# Mutating a nanobody against a HicB-like antitoxin

Target, a HicB-like antitoxin domain-containing protein from Cyanobacteriota (possibly a single domain of it): MNYRYSLLIQWSEEDKLYLVTLPEFAQLAMQPCSYGHSYEEAIANAQEAIAGYLEYCQEEGLTPPSPSSVAA

Starting nanobody (VHH): DVQLVESGGGLVQPGGSLRLSCVASGFTLDDYHMGWVRQAPGKGLEWVSEIWEIGTTFYADSVKGRFAISRDNAKNTLYLQMNRLKPEDTAVYYCARGEKYNFLMKYAGQGTQVTVSS

The site on the target spans strand residues such as L19 and C33 to Y35, loop residues D15 and A29 to P32, and helical residues including N45, A49, Y53 and Y56. Numbering is sequential along each chain rather than by an antibody scheme, and all mutations are in the binder. Every structure and effect on binding here is a prediction model's presumably sensible estimate, not a measurement.

Each design is built from, and compared with, the best so far, called the reference.

## N102L

Binder N102 rests against target A49. Leucine is predicted to be tolerated, with no clear gain, so the starting design remains the reference. L102 meets target Y53 and Y56 instead, perhaps trading one contact for others of similar worth.

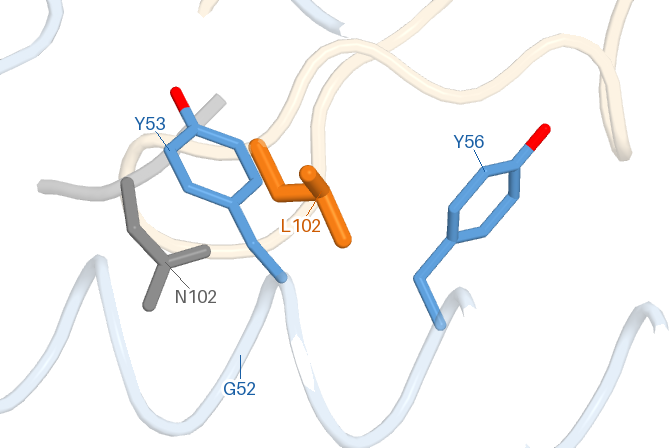
N102L near target Y53 and Y56, with the old binder laid onto the new pose, the old side chain gray, the new one orange and target residues blue. In every panel, a dashed line is a polar contact in that particular model; the text follows the consensus of the predictions, so the two can differ.

## W52F

Binder W52 covers target L19 and P32 to Y35. With phenylalanine the modelled interface improves, and this design becomes the reference. F52 keeps all those partners except L19, suggesting that the smaller ring fits the strand more comfortably.

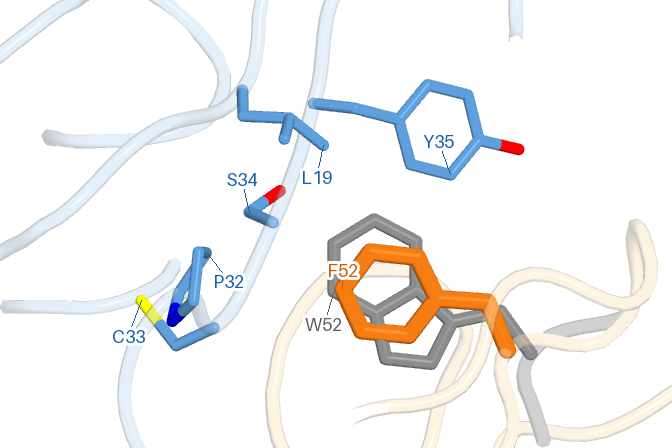
W52F beside target L19 and P32 to Y35.

## F58I

Binder F58 touches target L19 and P32. Predicted binding is stronger with isoleucine, which is carried forward. I58 retains P32 and exchanges L19 for target M30; a compact, branched side chain may suit this nonpolar loop better than a ring.

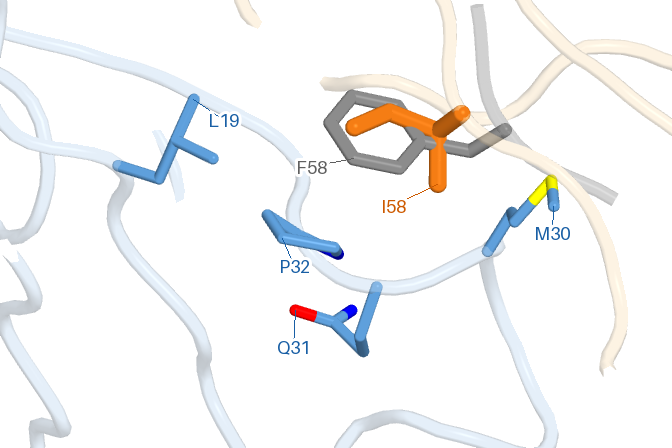
F58I with target L19, M30 and P32.

## E53L+K100Q

Binder E53 lies against target Y35 and hydrogen-bonds to it, while binder K100 has no consistent partner. The modelled interface deteriorates sharply, and the reference stands. The nanobody can no longer be placed reliably. Leucine cannot make the hydrogen bond, a plausible cause, though K100Q may contribute.

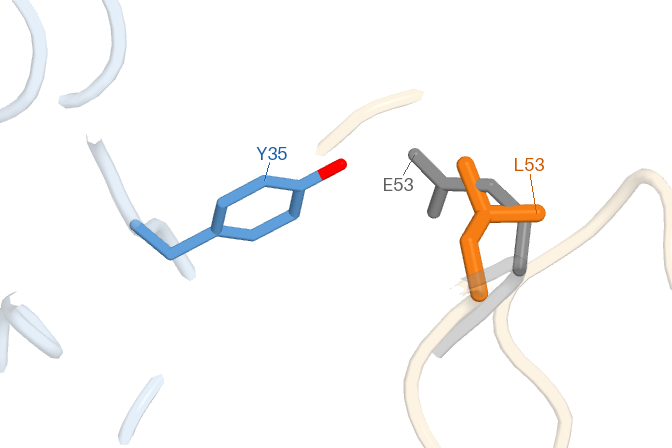
E53L next to target Y35.

## E50L+F52L

Binder E50 contacts target M30, and binder F52 lies along target C33 to Y35. The pair is predicted to be very damaging and is dropped. No dependable binding arrangement emerges. Leucine may cover the strand less well than a flat ring, but the two mutations cannot be separated.

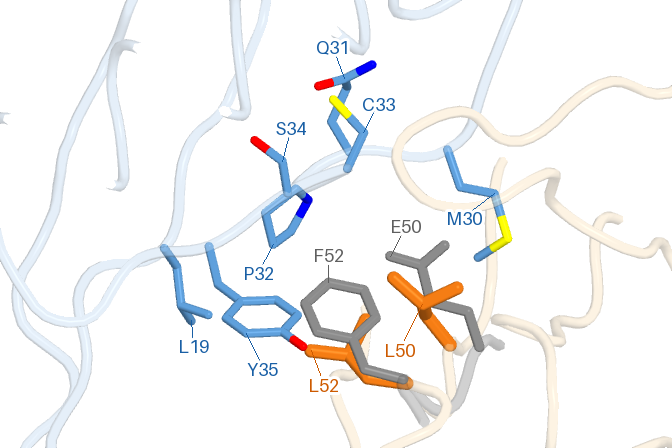
E50L+F52L beside target L19 and M30 to Y35.

## I54W+K100E

Binder I54 leans on target Y35; binder K100 makes no lasting contact. Predicted binding is far weaker, leaving the reference unchanged. The binder's position becomes uncertain. Tryptophan's bulk, the charge reversal or both could be responsible.

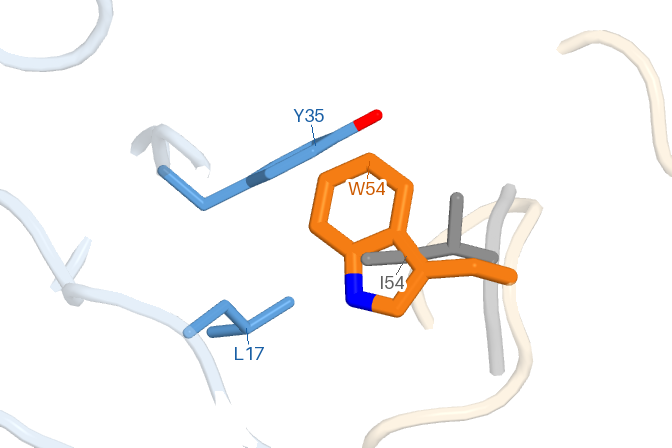
I54W near target L17 and Y35, with the variant laid onto the earlier pose.

## N102F+L104F

In the current reference, binder N102 touches target Y53, and binder L104 lacks a stable contact. The double mutation is predicted to be advantageous and enters the reference. F102 meets target E48, A49, G52 and Y53, F104 meets target Y53 and Y56, and binder F52 regains target L19. Together the rings probably cover the helical surface more fully.

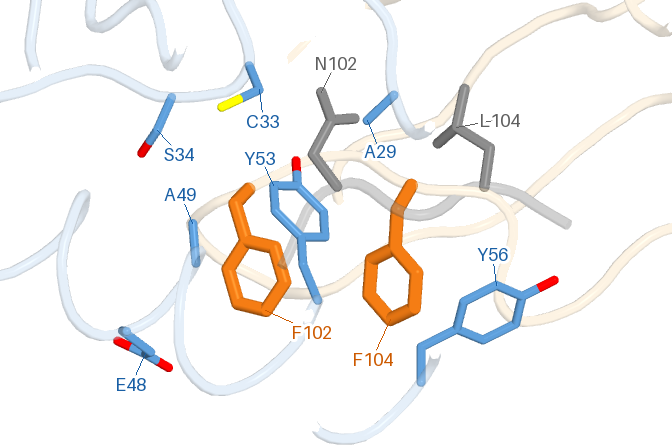
N102F+L104F near target E48, A49, Y53 and Y56, with the old binder laid onto the new pose.

## F52H

Binder F52 sits against target L19 and C33 to Y35. Histidine makes predicted binding much weaker, so phenylalanine stays. The model finds no convincing placement. A smaller, more polar ring may be costly to bury against this strand.

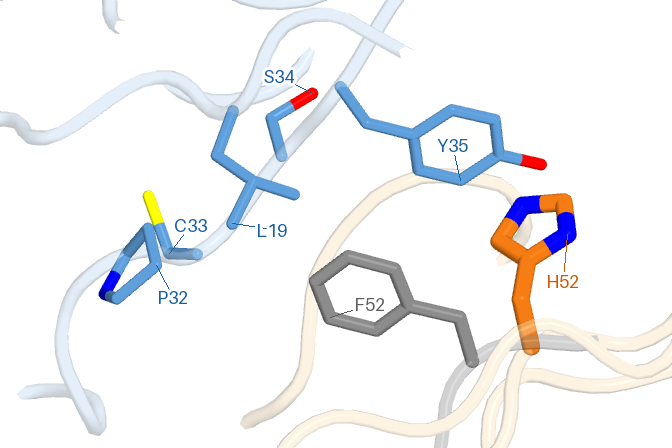
F52H with target L19 and P32 to Y35.

## F102P

Binder F102 contacts target E48, A49, G52 and Y53. The modelled interface deteriorates with proline, which is not kept. P102 retains only A49 and Y53. Binder Y101 gains target A49 but loses its backbone hydrogen bond to target S34, while binder W47 and F52 lose target L28 and L19, respectively. Proline likely both removes surface and constrains the loop.

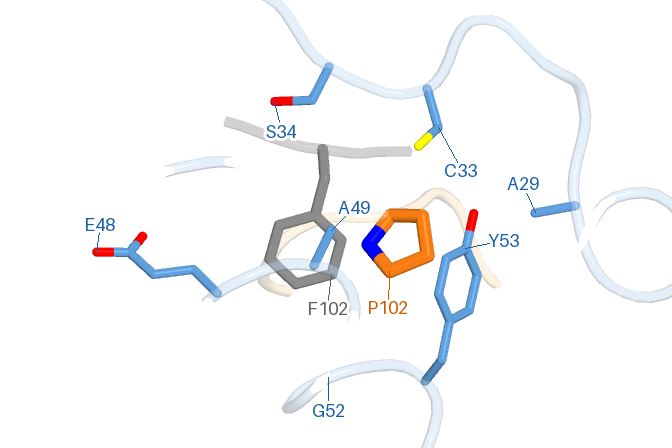
F102P beside target E48, A49, G52 and Y53.

## I54T

Binder I54 rests on target Y35. Threonine is predicted to be highly damaging, and the reference holds. T54 still touches Y35, so the contacts do not explain the drop. A hydroxyl may be a poor substitute for nonpolar surface beside the ring.

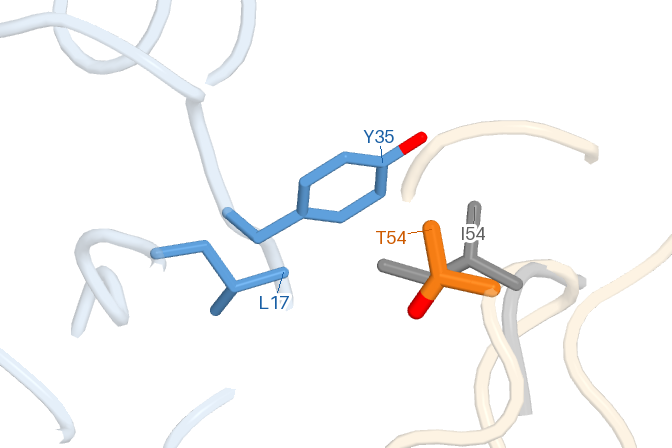
I54T near target L17 and Y35.

## I54L+Y101L

Binder I54 touches target Y35, while binder Y101 contacts target N45 and E48 and makes a backbone hydrogen bond to target S34. Predicted binding is far weaker, and neither leucine is retained. With no trustworthy pose, the cause is unclear: altered branching at 54 and loss of the polar ring at 101 are both candidates.

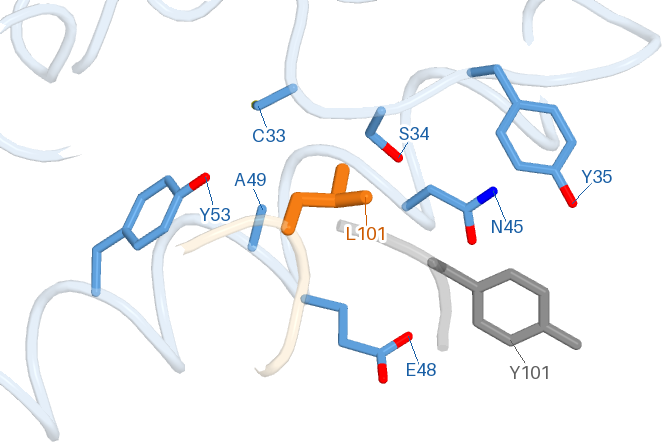
Y101L near target S34, Y35, N45 and E48, with the variant laid onto the earlier pose.

## I58W

Binder I58 lies against target M30 and P32. Tryptophan weakens predicted binding, so isoleucine remains. W58 contacts target L19 and P32, as phenylalanine did, supporting the idea that large rings fit less well here.

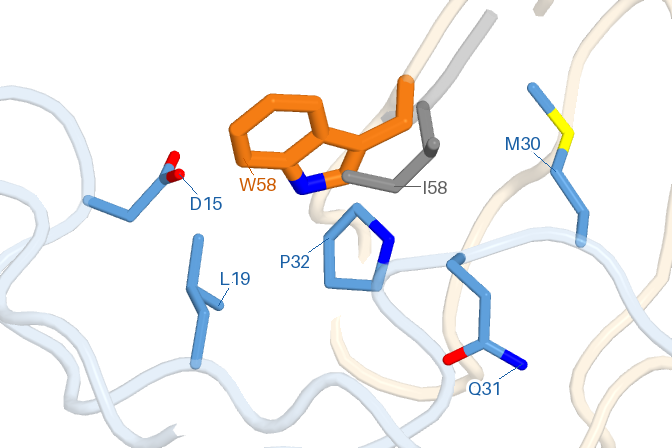
I58W with target L19, M30 and P32.

## F52Y+I54Y

Binder F52 covers target L19 and C33 to Y35, and binder I54 adjoins that same tyrosine. The modelled interface deteriorates greatly, and both mutations are discarded. The complex has no reliable arrangement. The added hydroxyl at 52 or bulk at 54 might crowd the strand.

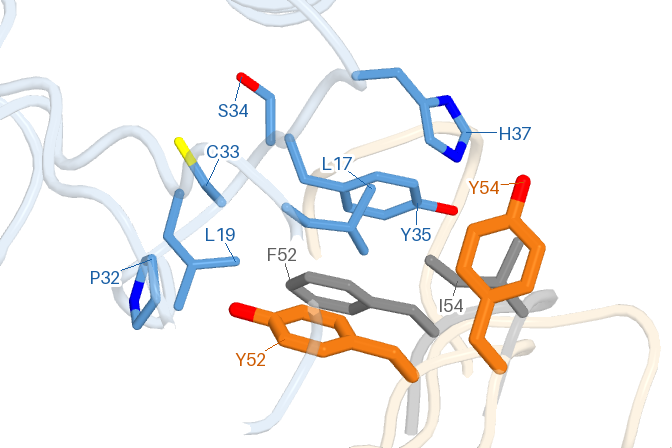
F52Y+I54Y around target L17, L19 and P32 to Y35.

## T56I+M105I

Binder T56 touches and hydrogen-bonds to target D15; binder M105 only grazes target Y56. Predicted binding is stronger, making this design the reference. Binder I56 gives up the hydrogen bond but contacts target D15, L17 and Y35, while I105 merely brushes target L28 and Y56.

Elsewhere, binder F102 gains target F25, A29 and C33. Binder F52 loses target L19, I58 loses target M30, and Y101 loses its backbone bond to target S34. New nonpolar packing may outweigh these losses, though neither mutation is tested alone.

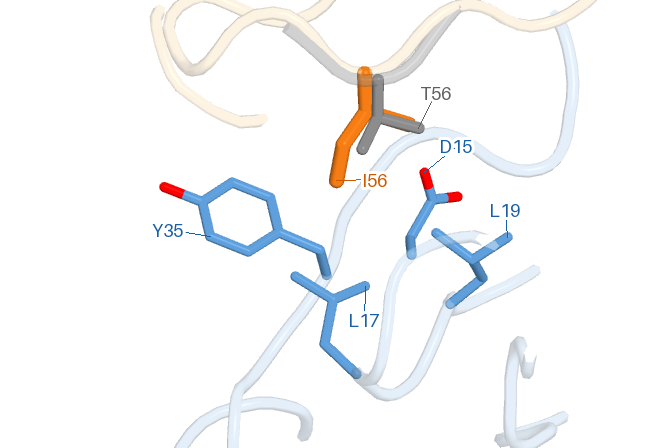
T56I beside target D15, L17 and Y35.

## F52R

Binder F52 runs along target C33 to Y35. Arginine is predicted to be severely damaging and is not adopted. The model cannot settle on a pose. As with histidine, a polar replacement seems ill-suited here, and arginine would also bring a charge to bury.

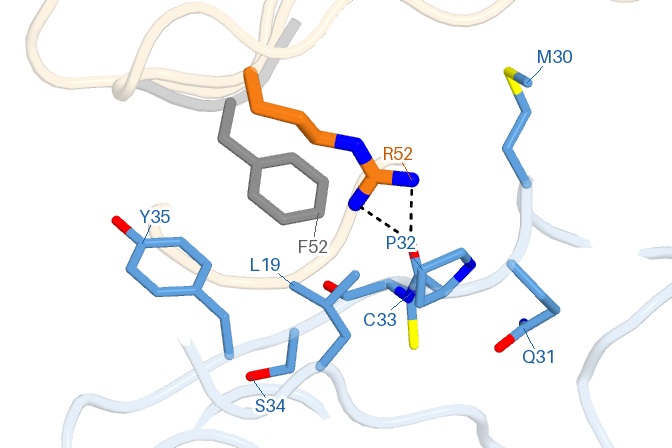
F52R with target L19 and M30 to Y35.

## Y101K+F103V

Binder Y101 contacts target Y35, N45, E48 and A49. Binder F103 rests on target M30, their backbones hydrogen-bonded. The modelled interface deteriorates, and the reference is unchanged.

K101 makes only a backbone hydrogen bond to target S34. V103 shifts its packing and backbone pairing to target C33 and adds a backbone bond to target Y53. Binder H33 loses its hydrogen bond to the target C33 backbone, and binder W47 and F102 lose target L28 and F25, respectively. The loop appears to settle less favorably.

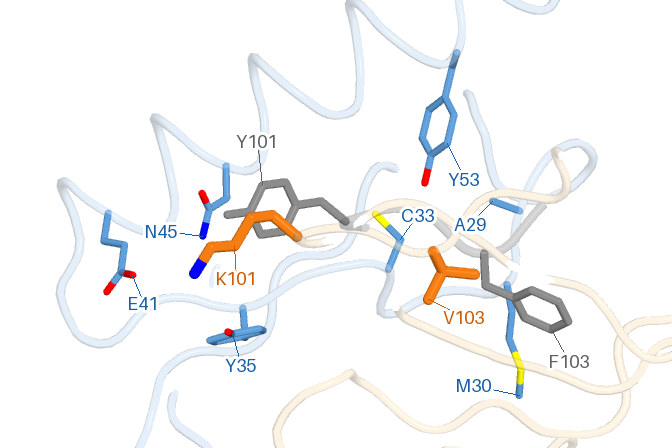
Y101K+F103V near target M30, C33, Y35, N45 and Y53.

## M34T+Y101R

Binder M34 has no regular target partner, whereas binder Y101 touches target Y35, N45, E48 and A49. The modelled interface improves, and both mutations join the reference. R101 hydrogen-bonds to target Y35 and N45 and forms a salt bridge with target E48. T34 still lacks a partner, and binder E50 loses target M30. The polar network is a plausible explanation, but an indirect effect of M34T cannot be excluded.

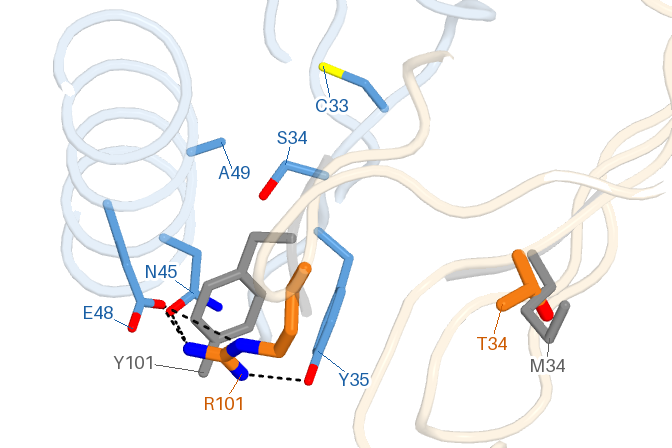
M34T+Y101R with target Y35, N45 and E48.

## R101K+F104L

Binder R101 bonds with target Y35, N45 and E48, and binder F104 covers target A29, Y53 and Y56. Predicted binding is much weaker, so the reference stays.

K101 has just a backbone hydrogen bond to target S34, and L104 swaps target A29 for L28. Binder F102 gains target G52 but loses L22 and F25; binder F103 gains a backbone bond to target Y53, and binder H33 loses its bond to target C33. Lysine probably cannot reproduce arginine's forked hydrogen bonding, though losing the ring at 104 may also matter.

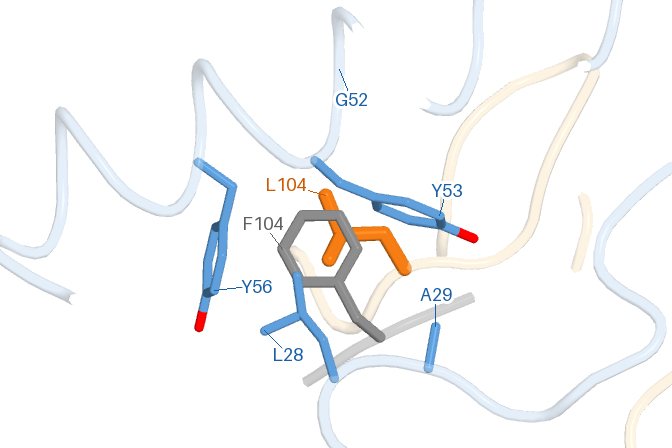
F104L near target L28, A29, Y53 and Y56.

## The final design

The best design carries M34T+W52F+T56I+F58I+Y101R+N102F+L104F+M105I. Its interface is modelled with confidence, and its predicted binding is far stronger than that of the starting nanobody.

Final sequence: DVQLVESGGGLVQPGGSLRLSCVASGFTLDDYHTGWVRQAPGKGLEWVSEIFEIGITIYADSVKGRFAISRDNAKNTLYLQMNRLKPEDTAVYYCARGEKRFFFIKYAGQGTQVTVSS

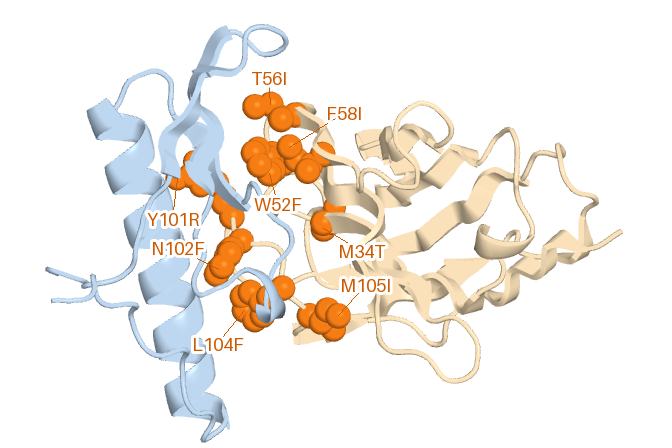
The whole final complex, with the target pale blue, the binder pale orange and side chains that differ from the start as orange spheres.

## What this target wants from a binder

Along target C33 to Y35, the predictions favor closely fitted nonpolar side chains: phenylalanine at binder 52 and isoleucine at 54, with isoleucine at 58 beside target P32. Binder I56 and the hydrogen-bonding E53 also engage target Y35, while binder W47 covers target L28 to M30.

Toward the helical surface, the favored designs have arginine at binder 101, linking target Y35, N45 and E48, and phenylalanines at 102 and 104 around target Y53. These residues, like I56, arrive in paired mutations, so their individual shares are uncertain. Binder H33 and the F103 backbone add hydrogen bonds to the target backbone.

The predictions argue against histidine or arginine at binder 52, threonine at 54, large rings at 58 and proline at 102. Pairs that replace E53 or I54, or that put lysine at 101, are also disfavored.